Redesigning a minibinder for a Flavobacteriales transcriptional regulator

The target is a transcriptional regulator from Flavobacteriales.

Target sequence: MGFGERLKELRETKGISKTDLANKISLHYSQIGRYERNEANPSADMLKKLANELDVTTDYLMNGTTNDLADELINDKTLINQFKKIAQLSDENKKVVVSLIDAFIFKQETKQRLSI

Starting binder: SISETFKALAEAAKNSDSPAAQNFGESLEILLRKAEKKGLNDTQLIVVVIKFLRKFRKVLIEAEEKKRKKNS

Structure prediction before any mutation:
Amino acid sequence: MGFGERLKELRETKGISKTDLANKISLHYSQIGRYERNEANPSADMLKKLANELDVTTDYLMNGTTNDLADELINDKTLINQFKKIAQLSDENKKVVVSLIDAFIFKQETKQRLSI
Amino acid sequence: SISETFKALAEAAKNSDSPAAQNFGESLEILLRKAEKKGLNDTQLIVVVIKFLRKFRKVLIEAEEKKRKKNS
């Protein structure tokens, strides 16, 4: 779910029309429609006004949950191409890379537990 | 910082002799650049990187199983 879809969902959940939202932030209602269709991006100032009216953080409005953001970044075209390349390699060291990943994840999770 | 730790991991992997490790390092570097452009805080970055690591691991395991089944 991207920015435009999230904006529309938040506005509709609060029962606010595009016209009402636009009036509250001194914007033409047609521009709200463009944001919701991902046809335009709001300025940083406009994003703050939208977030305030919808009672959410600018970070949530723009990026959603951290998991939503992670999925967006990981499913990027450039990374998908790298995943395709690694899947085609006949490198016998793939298991070594898996072990290195597992060791790093374990170290990071251990560090989090000990930081109490 | 945790960002510097991840960058160091990416650089070490890119400098290895293994094409699989080089691909991992390049992929992590791409992710870190995109995360930096988005302005993630340390907590968000950790979540994103861990999810990336699990995805990369899954791709490697699935590729190995497909190759082994084809060869047997």

All structures and binding effects here are predicted by computer rather than measured in a laboratory.

Q: In the binder's second helix, A20 touches target D91 and K94, with a backbone hydrogen bond to D91, while S27 grazes target L79 and Q82. Do A20->E and S27->Y compromise recognition?

A: Yes, predicted recognition suffers badly, so the starting design remains the parent. No reliable complex emerges. Glutamate may be repelled by target D91, and tyrosine may be too bulky.

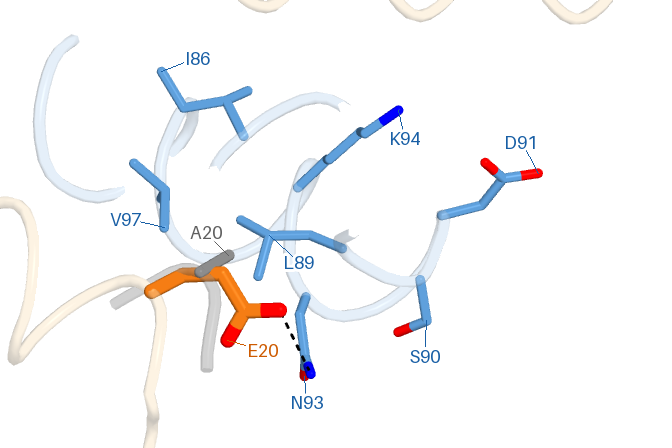
A20->E near target D91 and K94, with the old side chain gray, the new one orange and target residues blue. Only one of the repeated predictions is pictured each time, with dashes for its possible hydrogen bonds; only those that persist from model to model count as bonds in the text.

Q: Binder K34 forms a salt bridge with target D76. K51, in the third helix, forms one with target D71 and touches A70 and I74. Is it true that K34->Q with K51->W weakens binding?

A: Yes, predicted binding is weaker. Glutamine still touches target D76, and tryptophan meets N67, A70 and D71, but both salt bridges disappear, which may contribute.

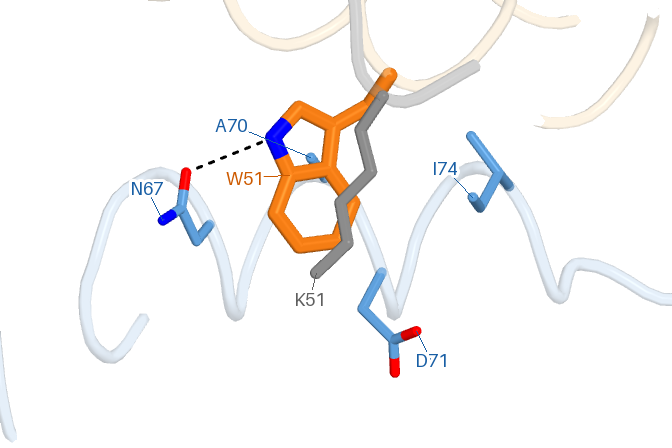
K51->W beside target N67, A70, D71 and I74.

Q: Binder I2, in the first helix, has no steady target contact. Third-helix R57 lies against target V98 and I101 and pairs with D102. Can a variant with I2->V and R57->P out-bind the parent?

A: No, it is predicted to fall far short, with no convincing binding mode. Proline removes the charge and probably disrupts the helix.

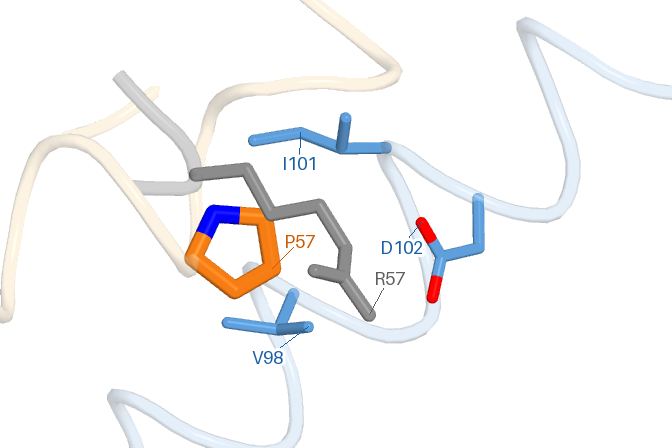
R57->P laid onto the parent's pose, near target V98, I101 and D102.

Q: The binder's first-helix L9 makes no lasting target contact, while third-helix F52 rests on target I74 and F83. Do L9->M and F52->R make the binder stickier?

A: No, much less sticky in the prediction, and its placement becomes uncertain. Burying a charge among hydrophobic residues is a likely cost.

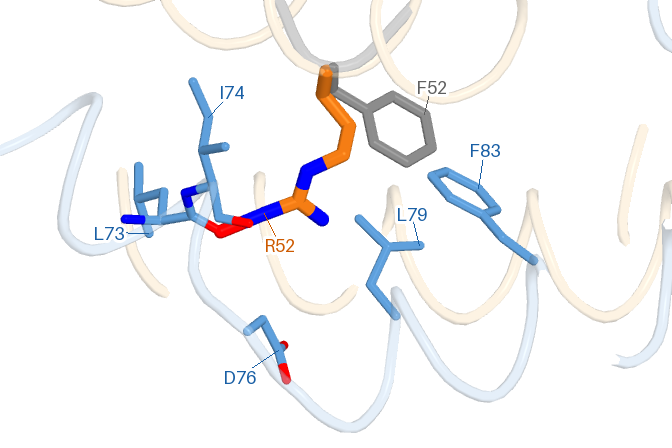
F52->R among target L73, I74, L79 and F83.

Q: Binder A20 sits against target D91 and K94, and E26, in the same helix, hydrogen-bonds to target Q82. With A20->W and E26->T, does the binder become less sticky?

A: Yes, far less sticky as modelled. Tryptophan touches target V97, threonine only brushes Q82, and both positions lose their hydrogen bonds. Nearby binder S18, P19 and F24 also shed contacts, suggesting that the large ring displaces this region.

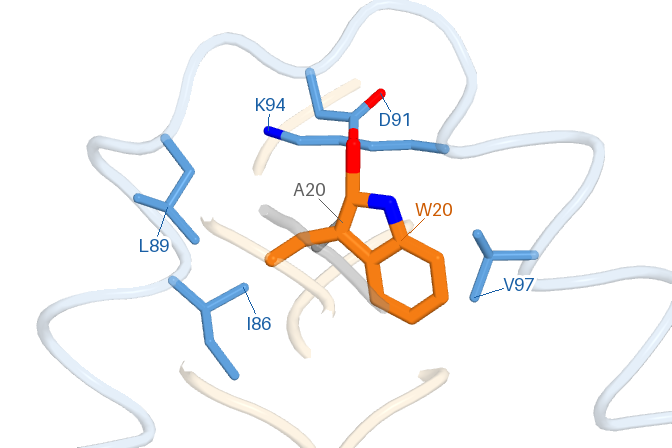
A20->W near target D91, K94 and V97.

Q: Binder loop residue S18 hydrogen-bonds to target D91 and touches N93, while binder S27 hardly reaches the target. Do S18->R and S27->M compromise recognition?

A: Yes, predicted recognition declines. Methionine reaches target Q82 and I86, but arginine finds no steady partner, and binder A20 also releases target D91. Losing that anchor probably outweighs the added packing.

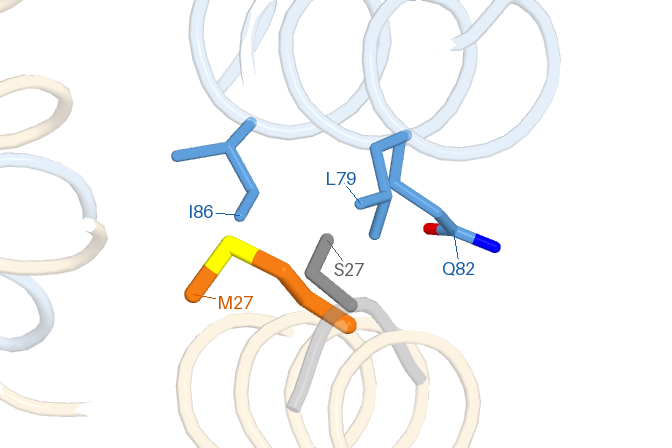
S27->M beside target L79, Q82 and I86.

Q: Binder A20 bonds through its backbone to target D91, and R57 pairs with target D102. Would a colleague be right to expect poorer binding from A20->G with R57->M?

A: Yes, predicted binding is far poorer, with no dependable complex. Glycine may loosen the helix, and methionine cannot replace the salt bridge.

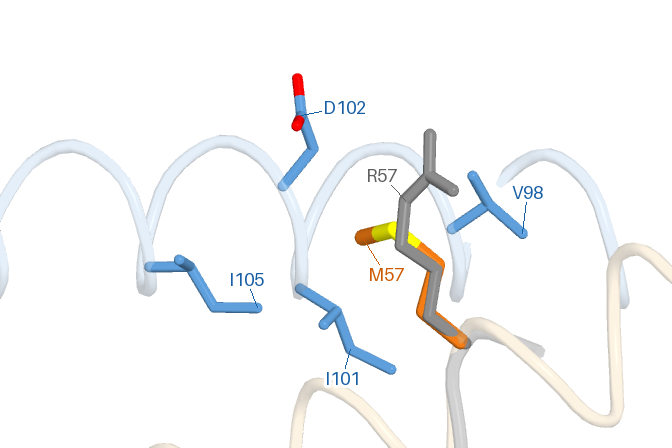
R57->M near target V98, I101, D102 and I105.

Q: Binder A20 meets target D91 and K94, and F52 meets target I74 and F83. Can a variant with A20->S and F52->V out-bind the parent?

A: No, the prediction puts it far behind and leaves its position unresolved. Valine may be too short to replace the ring, and serine may suit its site less well than alanine.

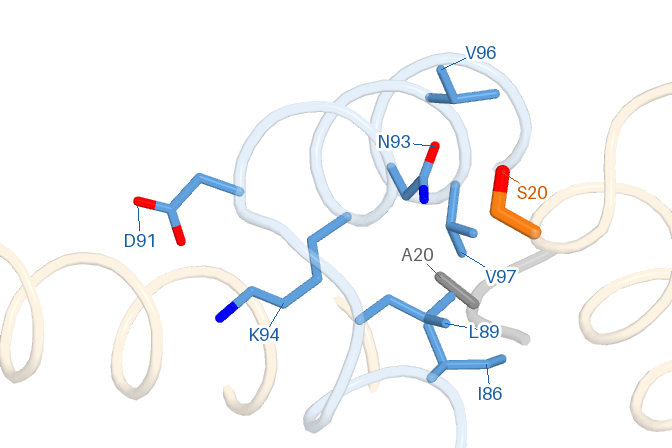
A20->S near target L89, D91, K94 and V97.

Q: Binder K34 pairs with target D76, and third-helix L53 touches target I101, F104 and I105. Do K34->L and L53->A make the binder stickier?

A: Yes, it is predicted to be stickier, and both substitutions enter the parent. L34 touches target D76 without the salt bridge, and A53 keeps target F104 and I105. Binder A20, I46 and V49 gain contacts with target V97, Q112 and F104, respectively, though some others lapse. Alanine may let the helix settle differently, but neither substitution is tested alone.

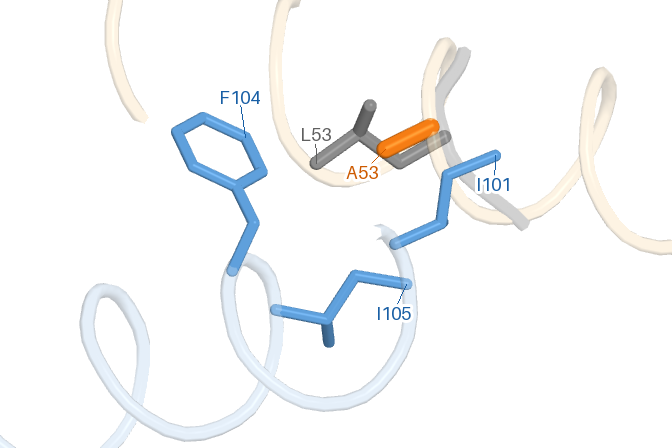
L53->A facing target I101, F104 and I105.

Q: In the binder's third helix, I50 touches target Q108 and E109, and K67 hydrogen-bonds to the backbone of target L89. With I50->G and K67->A, does the binder become less sticky?

A: Yes, less sticky by prediction. Neither new residue holds a target contact, presumably because neither reaches far enough.

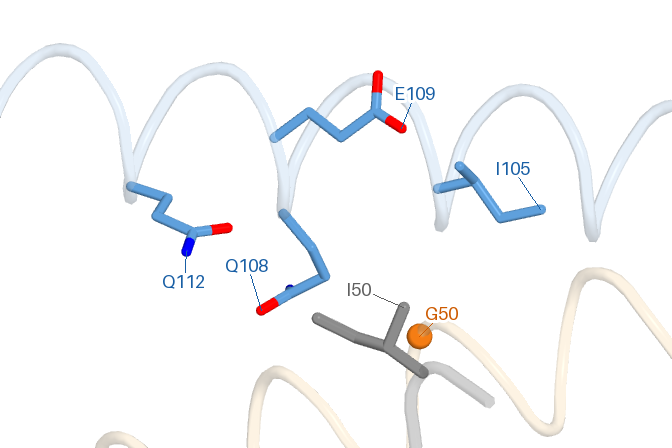
I50->G opposite target Q108, E109 and Q112.

Q: The binder's third-helix F56 nestles among target F83, I86 and I101. Binder K67 bonds to target L89 but lies near the like-charged K94. Do F56->V and K67->D compromise recognition?

A: Yes, modelled recognition is compromised. Aspartate gains a salt bridge to target K94 but loses the L89 bond, while valine retains only I101. The new charge pair apparently cannot repay those losses.

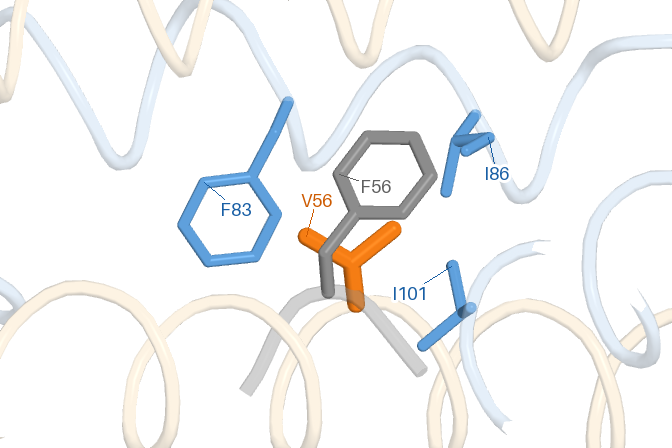
F56->V among target F83, I86 and I101.

Q: In the binder's second helix, N23 hydrogen-bonds to the backbone of target Q82 and touches I86, while F24 contacts target I101. Is it true that N23->D with F24->M binds more poorly?

A: Yes, much more poorly in the prediction. Contacts with target I86 and I101 survive, but the hydrogen bond goes, plausibly because aspartate cannot donate one to a backbone carbonyl. Losing the aromatic ring may also matter.

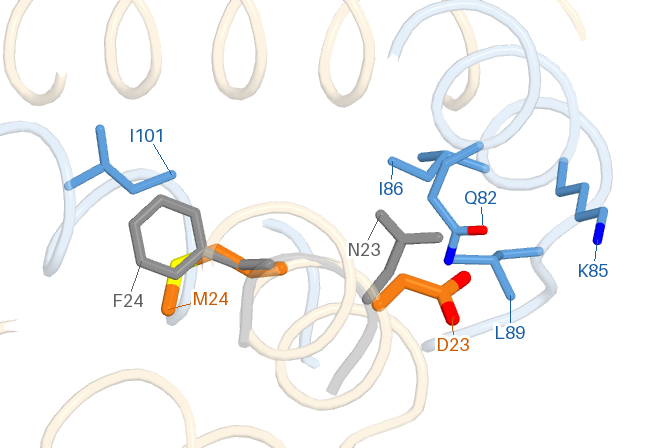
N23->D and F24->M near target Q82, I86 and I101.

Q: Binder P19 begins the second helix against target L89 and D91, and K67 bonds to target L89. Can a variant with P19->F and K67->P out-bind the parent?

A: No, its computed binding falls short. Phenylalanine meets target K85, I86 and L89 but leaves D91. The new proline loses the hydrogen bond and may distort the third helix.

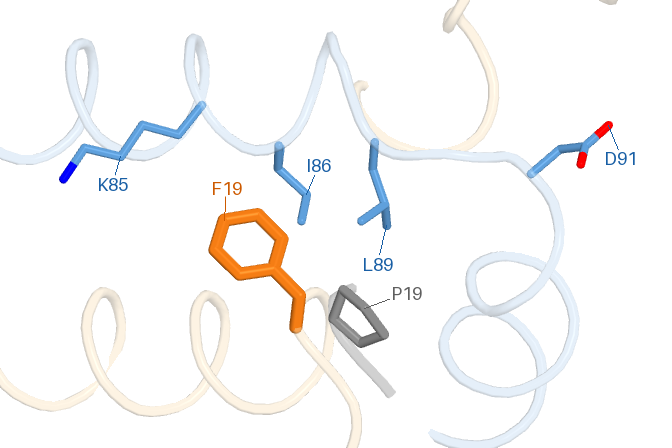
P19->F beside target K85, I86, L89 and D91.

Q: Binder P19 touches target L89 and D91. K38, at that helix's other end, touches target L69 and forms a salt bridge with E72. Do P19->L and K38->Y make the binder stickier?

A: No, it is predicted to be far less sticky. Leucine keeps only target L89, and tyrosine lies against L69 and L73. The lost salt bridge may contribute, as may a lost hydrogen bond between binder E26 and target Q82.

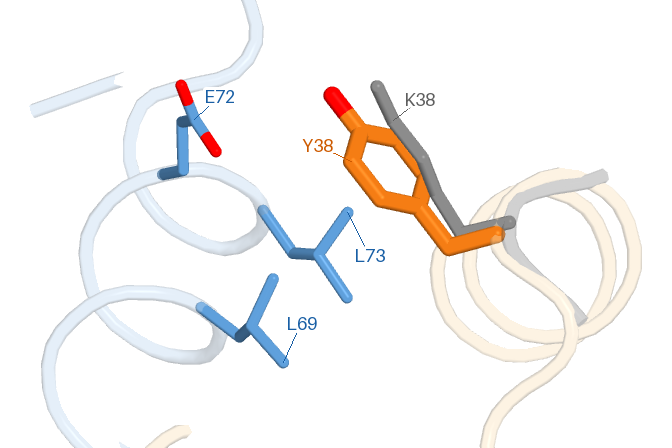
K38->Y beside target L69, E72 and L73.

Q: Binder S27 skims target L79 and Q82, while F56 sits among target F83, I86 and I101. With S27->A and F56->N, does the binder become less sticky?

A: Yes, predicted binding drops sharply, and no trustworthy arrangement appears. Small, polar asparagine is probably a poor match for this hydrophobic patch.

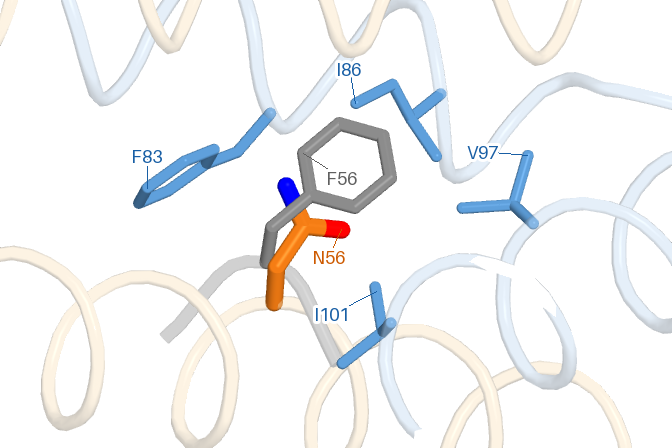
F56->N near target F83, I86, V97 and I101.

Q: The binder's second-helix I30 touches target T78, L79 and Q82, and third-helix A63 just reaches target I86, A87 and K94. Do I30->Y and A63->V compromise recognition?

A: Yes, computed recognition worsens. Tyrosine hydrogen-bonds to target D76, and valine rests on I86 and A87. However, binder L31, F52 and V59 each give up hydrophobic contact, so the added bulk may disturb the wider fit.

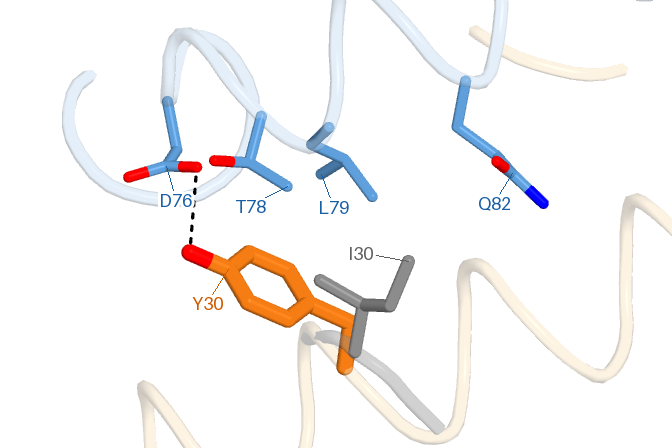
I30->Y beside target D76, T78, L79 and Q82.

Q: Binder L34 touches target D76, while K51 lies on target A70 and I74 and pairs with D71. Is it true that L34->I with K51->D binds more poorly?

A: Yes, predicted binding is far weaker, without a well-defined complex. Aspartate probably repels target D71, and isoleucine suits helices less well than leucine.

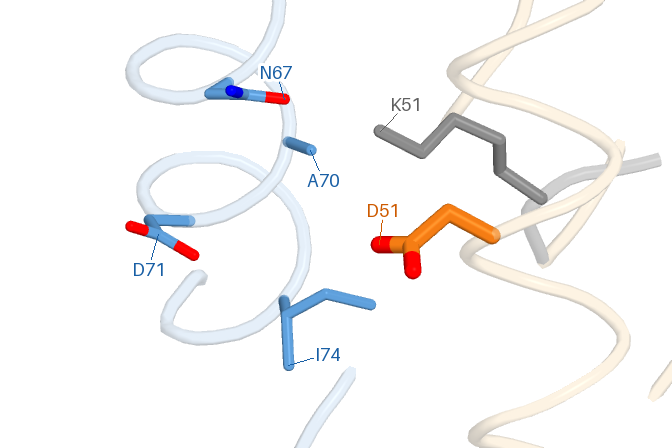
K51->D near target A70, D71 and I74.

Q: In the parent, L9 now touches target F104, and A20 touches target D91 and V97, bonding to D91 through its backbone. Can a variant with L9->Q and A20->V out-bind the parent?

A: Yes, the prediction says it can, and both substitutions are kept. Glutamine still touches target F104. Valine preserves alanine's contacts and hydrogen bond and adds target L89. A modest hydrophobic enlargement may fit where glutamate, tryptophan, glycine and serine do not, though each comes with a second substitution.

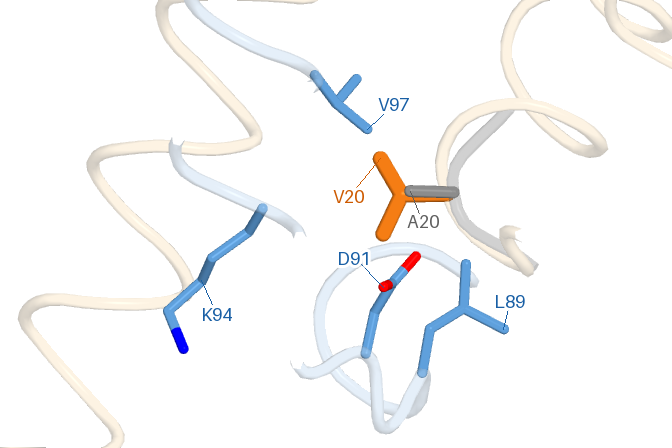
A20->V among target L89, D91, K94 and V97.

The best design carries L9->Q, A20->V, K34->L and L53->A, and is predicted to bind far better than the starting binder.

Final binder: SISETFKAQAEAAKNSDSPVAQNFGESLEILLRLAEKKGLNDTQLIVVVIKFARKFRKVLIEAEEKKRKKNS

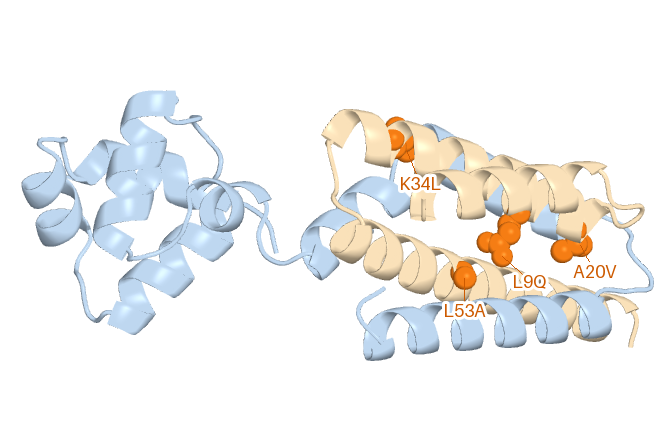
The final complex, with the target pale blue, the binder pale orange and side chains that differ from the start as orange spheres.

For this target, the predictions favor an aromatic center, with binder F52 and F56 covering target I74, F83, I86 and I101. Around it, they favor positive side chains at binder 38, 51 and 57, facing target E72, D71 and D102. They also favor hydrogen bonds from binder S18 and the backbone of position 20 to target D91, from binder N23 and E26 to target Q82, and from binder K67 to target L89.

The preferred binder has compact hydrophobic residues at 20 and 53, keeps isoleucine at 30 and 50, and can do without a charge at 34. Because substitutions come in pairs, these individual preferences are inferences. The predictions argue against small or polar replacements for the central aromatics, acids facing target acids, new prolines or glycines within helices, and bulk that gains contacts at the expense of existing ones.